Client: The target is a DUF7674 domain-containing protein from Dialister: MDKEEFCSAYVAWFPENEERYREHKREFPHILLHVFSVFAVNIPMAEAYEGKDRAGFEKFCSFVEYAWRKADDEVLNVLDTTVLEGISENLPMWTAFGNCIHEDFRTYINTVLIRQNVMMSDVPPLC

The starting nanobody, numbered sequentially along its chain, is: QVQLVESGGGLVQAGGSLRLSCAASGRTFSIKAMGWFRRAPGKEREFVATIIWGLGFAFYTDSVKGRFTISRDHAKNTVSLQMNSLRPEDTAVYYCAATERYREIKIPGNYDYWGQGTRVTVSA

Backbone model:
């Protein structure tokens, strides 16, 4: 999955949010995947969590895991340094995210990202 | 906590330029976005510009696009707003704002920290 395939998968998973992709395309001459991920994934995911939209929040969690399983190096860097770091902004939300994903992804986060300080030294491991 | 201190306001003639600066201190490593809002006399606080701190990408309200430039200095935890081609309608108190959360950037209520404001007056 390259950055173009990431955006295509996003629109397929969230057709109701296609306007977020179209706005990005109008604002920038290329796909800026870090910027797109903040506005298309992190923000609406946090809004779903805070608004108690459990199904919406869980769908974002599943999409992040889906992308992680298929990511090339560029997409993986965006997931590691922007998407996952952004989810950790709220520790209750971080815990809820951990409960939505499979053990292999939690293990990757705990051993590769947190242990190697990619995400920030203060982020607690996922159980 | 984060403290924000603005500087660089003043009086300028229409067509002139000013540069605002905002220095952040305290627990600054958590900042996700930092930017500027303004309040004109008799109006509510409105979005001017914000930079996504870690990514360096800037967003502007339509009325300032092409005239204002927001920039960051990572080493000094400072954001600056270069304001060119100033108009009388740019007259306002300008507030620096910062947030530790990824939220919609144009909404004042999504910003956790605010400066005291710096006055910009643009004379006709």
């Amino acid at each position: 999955m390259d950055k173009e395939e990431f955006c295509s998968a996003y629109v397929a998973w969230f057709p109701e949010n296609e306007e977020r992709y179209r706005e990005h395309k109008r604002e920038f001459p290329h796909i800026l995947l870090h910027v797109f991920s903040v506005f298309a994934v992190n923000i609406p995911m946090a809004e779903a969590y805070e608004g108690k939209d459990r199904a919406g929040f869980e769908k974002f969690c599943s999409f992040v895991e889906y992308a992680w399983r298929k990511a090339d190096d560029e997409v993986l860097n965006v997931l590691d340094t922007t998407v996952l770091e952004g989810i950790s902004e709220n520790l209750p939300m971080w815990t809820a995210f951990g409960n939505c994903i499979h053990e292999d992804f939690r293990t990757y986060i705990n051993t590769v990202l947190i242990r190697q300080n990619v995400m920030m030294s203060d982020v607690p491991p996922l159980c | 906590q984060v403290q924000l201190v603005e500087s660089g306001g003043g009086l300028v003639q229409a067509g002139g330029s000013l540069r605002l600066s905002c220095a952040a201190s305290g627990r600054t490593f958590s900042i996700k976005a930092m930017g500027w809002f303004r309040r004109a006399p008799g109006k509510e606080r409105e979005f001017v510009a914000t930079i996504i701190w870690g990514l360096g990408f800037a967003f502007y309200t339509d009325s300032v696009k092409g005239r204002f430039t927001i920039s960051r200095d990572h080493a000094k935890n400072t954001v600056s707003l270069q304001m060119n081609s100033l108009r009388p309608e740019d007259t306002a108190v300008y507030y620096c704002a910062a947030t530790e959360r990824y939220r919609e950037i144009k909404i004042p209520g999504n910003y956790d920290y605010w400066g005291q404001g710096t006055r910009v007056t643009v004379s006709a």

Consultant: Every structure and every effect on binding here is computed, not measured.

Client: What happens with Y102N and R103K in the binder's CDR3?

Consultant: The pair ranks far worse. In the parent, Y102 lies against target V38, N42 and G86 and makes a backbone hydrogen bond to E89, while R103 forms salt bridges with target E50 and E89. The variant cannot be placed reliably. Losing the ring or arginine's reach could be responsible.

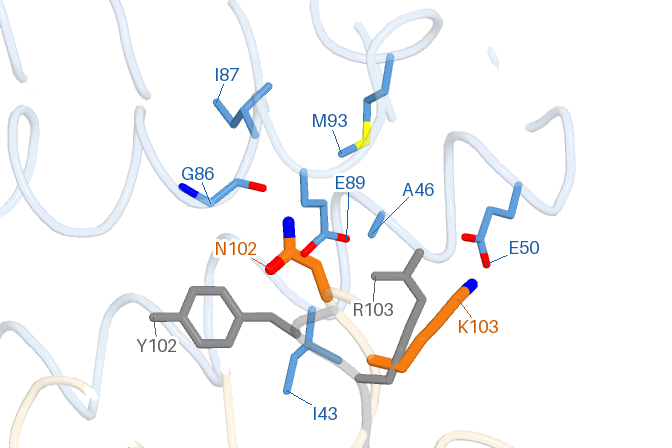
Y102N and R103K overlaid on the parent's pose near target E50, G86 and E89, with old side chains gray, new ones orange and target residues blue. Only one of the repeated predictions is pictured each time, with dashes for its possible hydrogen bonds; a bond that most other predictions lack is treated as absent in the text.

Client: And K106R, also in CDR3?

Consultant: Computed binding goes down sharply. K106 has no stable contact with the target, the charge is preserved, and the variant's pose is uncertain, so the contacts don't explain this.

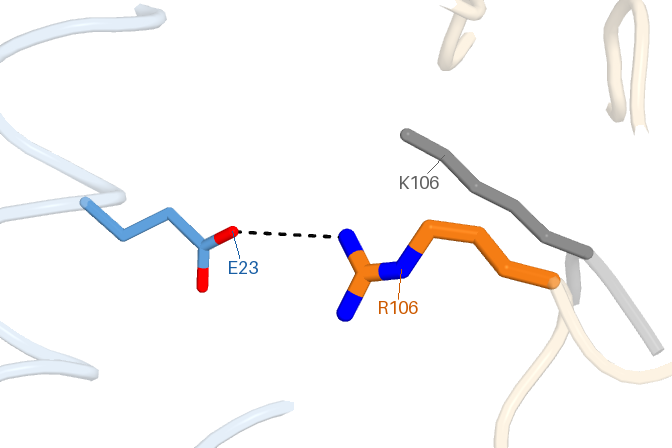
K106R with target E23.

Client: How about F59I in CDR2 with R103I?

Consultant: They are expected to reduce affinity greatly. F59 rests on a hydrophobic patch of target F28, V35 and F39. Isoleucine may cover it less well, and at 103 it cannot form salt bridges. No dependable pose emerges, and either mutation could be to blame.

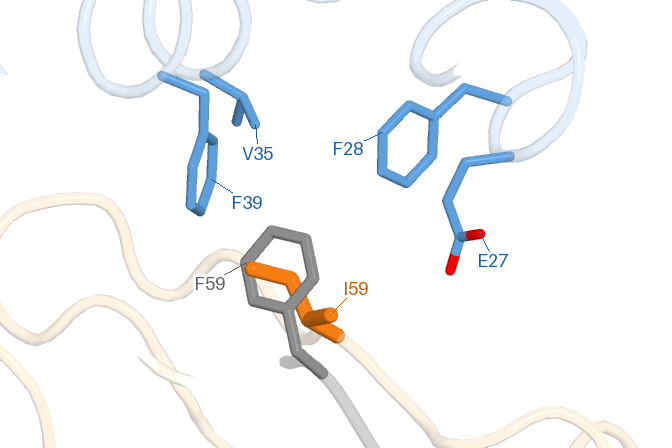
F59I with target F28, V35 and F39.

Client: What does L55D do in CDR2?

Consultant: The predicted effect is strongly negative. L55 sits against target H34 and V35. The variant's placement is unclear, but a carboxylate is probably costly to bury where leucine makes nonpolar contact.

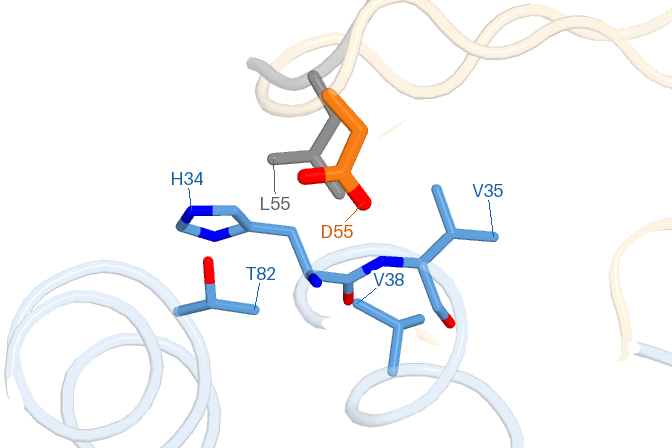
L55D overlaid on the parent's pose near target H34 and V35.

Client: What about Y102M?

Consultant: It ranks worse, and its contacts are uncertain. Methionine is hydrophobic but flexible, and may not reproduce the ring's broad fit against target V38, N42 and G86.

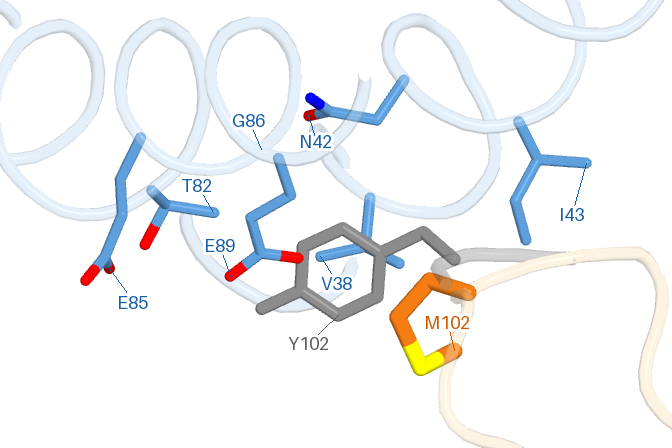
Y102M with target V38, N42 and G86.

Client: And I105V in CDR3?

Consultant: This is expected to hurt considerably. I105 leans on target F39. Valine is one carbon smaller and may fall short of that ring, though there is no trustworthy pose to confirm it.

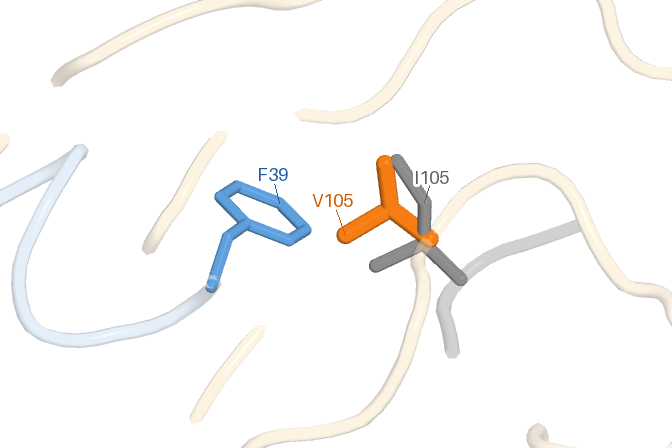
I105V with target F39.

Client: How does G54R in CDR2 fare?

Consultant: It ranks better and becomes the parent. G54 has no lasting target contact, whereas R54 lies along target T81 and hydrogen bonds to its backbone and to T82. Arginine's length and hydrogen bond donors seem to engage polar groups that glycine cannot reach.

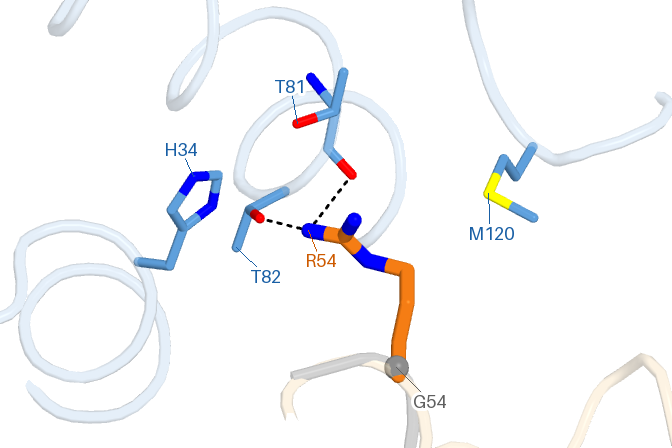
G54R with target T81 and T82.

Client: What about L55I with F57E, both in CDR2?

Consultant: Computed binding falls steeply. In the parent, L55 meets target H34 and V35, and F57 meets target L32 and V35. The variant has no reliable placement. Altered branching at 55, a charge beside hydrophobic residues at 57, or both could be the cause.

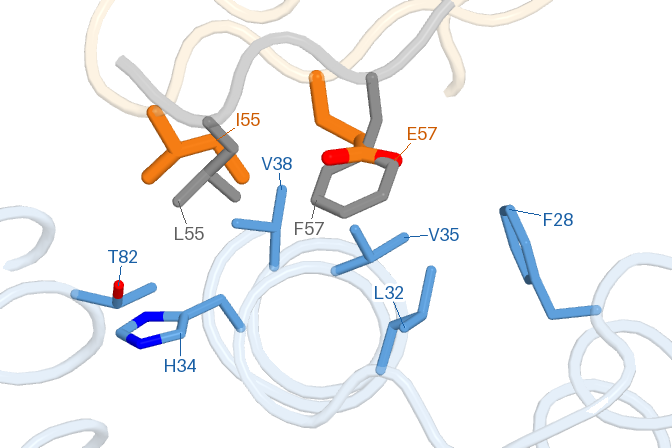
L55I and F57E with target L32, H34 and V35.

Client: And I105L?

Consultant: It ranks far worse, with its pose unresolved. Leucine matches isoleucine in size but branches differently. Taken with the valine result, this suggests that the contact with target F39 depends on both length and shape.

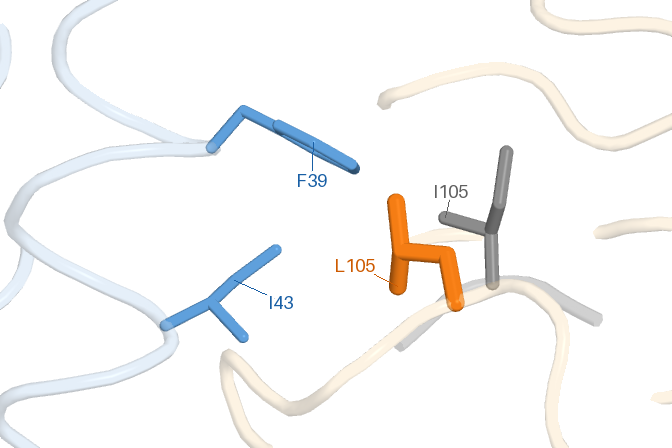
I105L with target F39 and I43.

Client: What comes of Y102L with E104M?

Consultant: A large drop in affinity is predicted. E104 forms a salt bridge with target R20 and touches I43, though it sits near the like-charged E47. Methionine would remove both repulsion and bridge, while leucine removes the ring at 102. The new contacts are unknown, and the effects can't be separated.

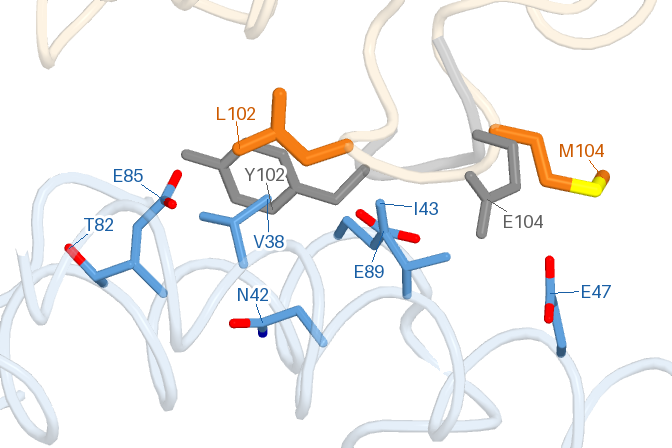
Y102L and E104M overlaid on the parent's pose near target V38, N42, I43 and E47.

Client: How about R101S in CDR3?

Consultant: It is expected to hurt badly. R101 lies against target E89, on an acidic stretch of surface. The variant can't be positioned with confidence, but serine presumably lacks the reach and charge that suit this area.

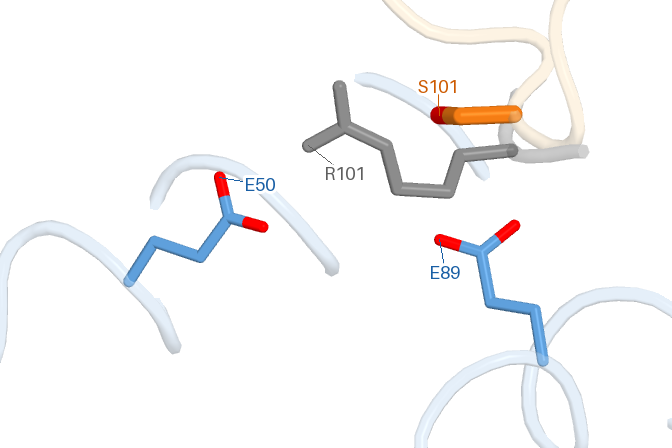
R101S overlaid on the parent's pose near target E50 and E89.

Client: What does F57Q do?

Consultant: Computed binding goes up substantially, and the mutation joins G54R in the parent. F57 contacts target L32 and V35; Q57 keeps V35 and trades L32 for F28. A slimmer, flexible, neutral side chain may settle better here. The similarly shaped glutamate is charged and comes paired with L55I, so that round is no clean comparison.

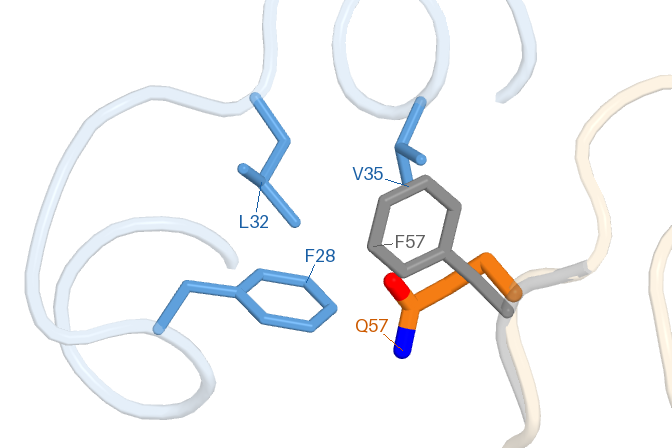
F57Q with target F28, L32 and V35.

Client: And I52E in CDR2 with Y102H?

Consultant: Together they rank far worse, leaving no credible pose. In the parent, I52 rests against target F39, an unlikely partner for a carboxylate. Histidine at 102 keeps a ring, but a smaller, more polar one. Either change could matter.

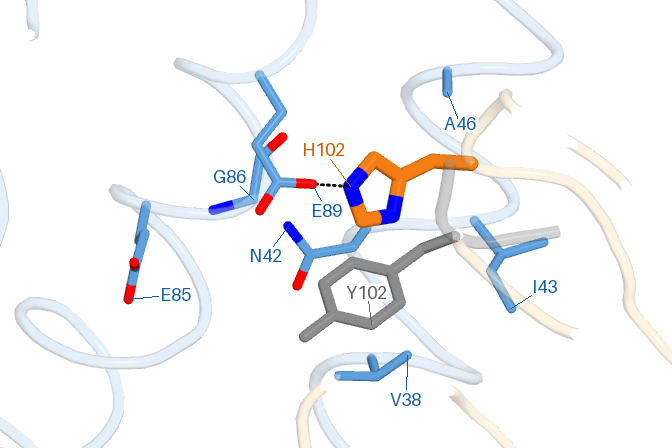
Y102H with target V38, N42 and G86.

Client: What about R101I?

Consultant: The predicted effect is heavily negative. In this parent, R101 forms a salt bridge with target E50 as well as touching E89. I101 holds no stable contact, and target E89 also loses its hydrogen bond with Y102 and its salt bridge with R103, pairing with binder K32 instead. R101 may therefore help position its CDR3 neighbours.

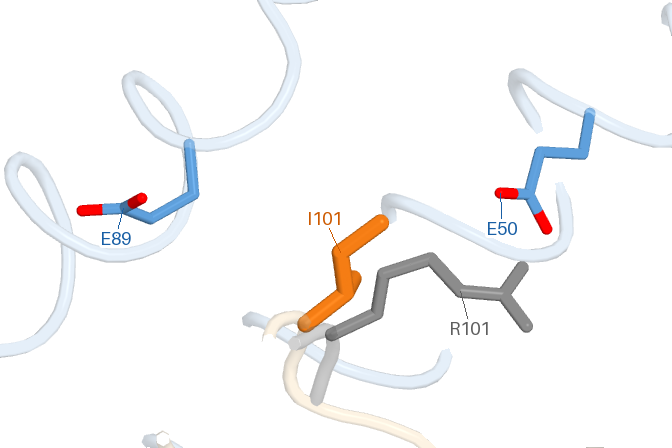
R101I with target E50 and E89.

Client: How do K32H in CDR1 and Y102T fare?

Consultant: They are expected to reduce affinity markedly. K32 forms a salt bridge with target E85, which a shorter, mostly neutral histidine is unlikely to keep, and threonine offers much less surface than tyrosine. The pose is uncertain, and neither mutation can be singled out.

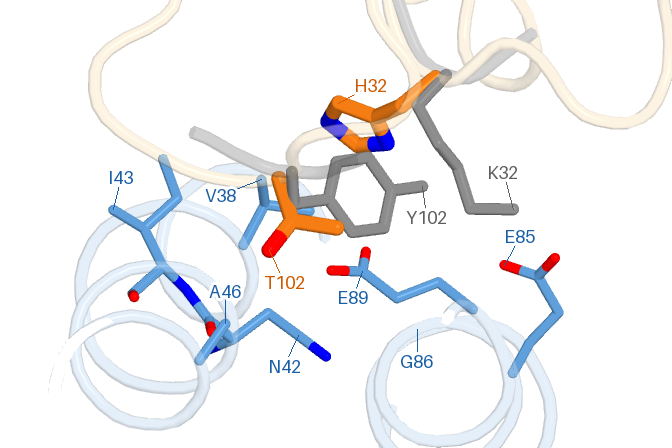
Y102T and K32H overlaid on the parent's pose near target V38, N42 and E85.

Client: And Q57Y?

Consultant: It ranks worse. Tyrosine keeps target V35 but shifts from F28 to L32, the same pattern as phenylalanine. Both aromatic residues trail glutamine, which suggests that the arrangement facing F28 suits this position better.

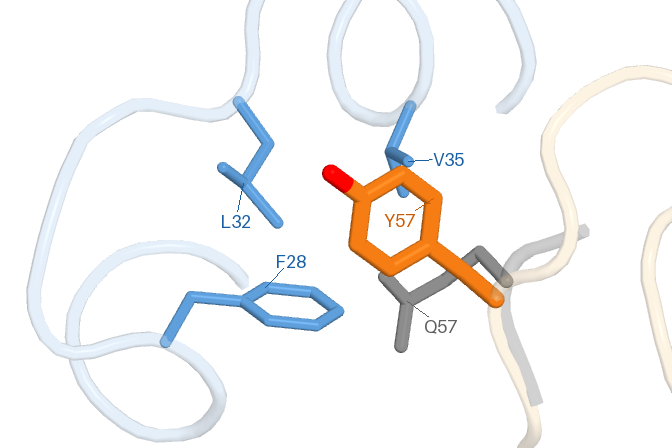
Q57Y with target F28, L32 and V35.

Client: What happens with F29S in CDR1 and I52L?

Consultant: The pair is expected to enhance affinity, and both mutations enter the parent. F29 only grazes target D122, and S29 has no persistent contact. L52 merely brushes target F39, where I52 sits firmly. These lighter contacts don't explain the gain, and neither mutation can take the credit alone.

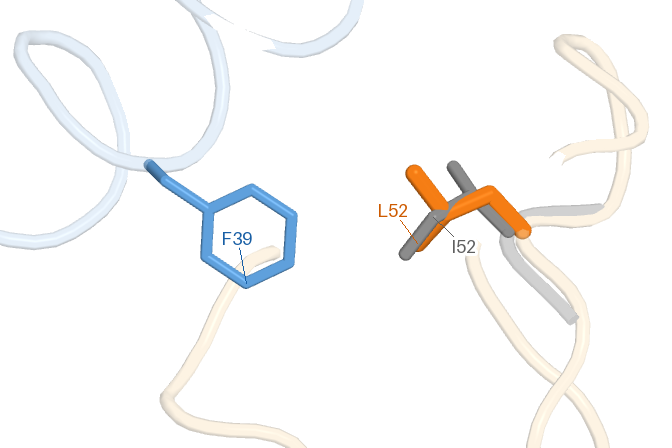
I52L with target F39.

Client: What about K32S?

Consultant: Computed binding goes far down. Serine loses the salt bridge with target E85 and finds no replacement. Binder R54 and R101 also lose their close fit against target T81 and E89, respectively, and Y102 loses its backbone hydrogen bond. Binder L52 settles onto target F39 and framework K65 regains a salt bridge with target E27, but evidently these don't compensate. K32 may help anchor the whole pose.

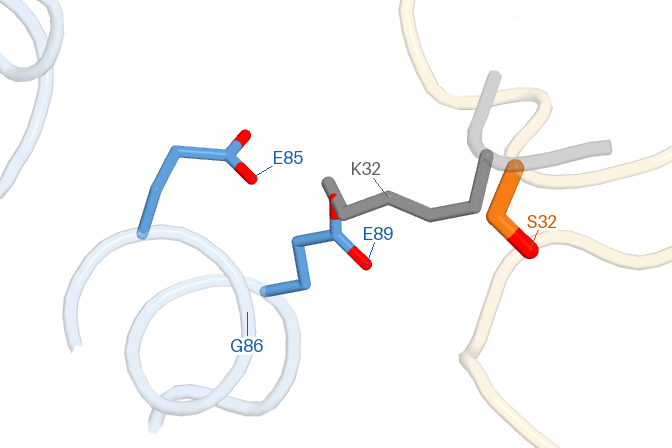
K32S with target E85, G86 and E89.

Client: Which design ranks best overall?

Consultant: The one carrying F29S, I52L, G54R and F57Q, which ranks far better than the start and has a confidently predicted interface: QVQLVESGGGLVQAGGSLRLSCAASGRTSSIKAMGWFRRAPGKEREFVATILWRLGQAFYTDSVKGRFTISRDHAKNTVSLQMNSLRPEDTAVYYCAATERYREIKIPGNYDYWGQGTRVTVSA

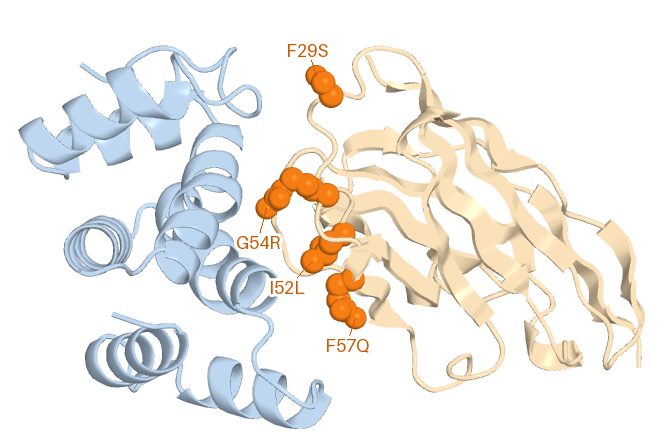
The whole complex, with the target pale blue, the binder pale orange, and the side chains from F29S, I52L, G54R and F57Q as orange spheres.

Client: So what does this target want from a binder?

Consultant: The predictions favor long, positive side chains facing its acidic surface: binder K32 for target E85, and R101 and R103 for target E50 and E89. Single mutations support this at 32 and 101, while R103 changes only in pairs. The same caveat applies to binder E104, the partner of target R20.

On the hydrophobic surface they favor closely fitted shapes: binder L55 against target H34 and V35, F59 against F28 and F39, and I105 against F39. Tyrosine is preferred at binder 102, over target V38, N42 and G86; every variant replacing it ranks lower, though only methionine is tested alone. In CDR2, they also favor arginine at 54 to hydrogen bond with target T81 and T82, and glutamine over an aromatic ring at 57. Binder S29 and L52 are supported only together.

The predictions argue against acidic residues facing the hydrophobic patch and against short, neutral replacements for the positive anchors. They also warn against assuming a conservative mutation is safe, since I105V, I105L and K106R each rank far worse than their parent.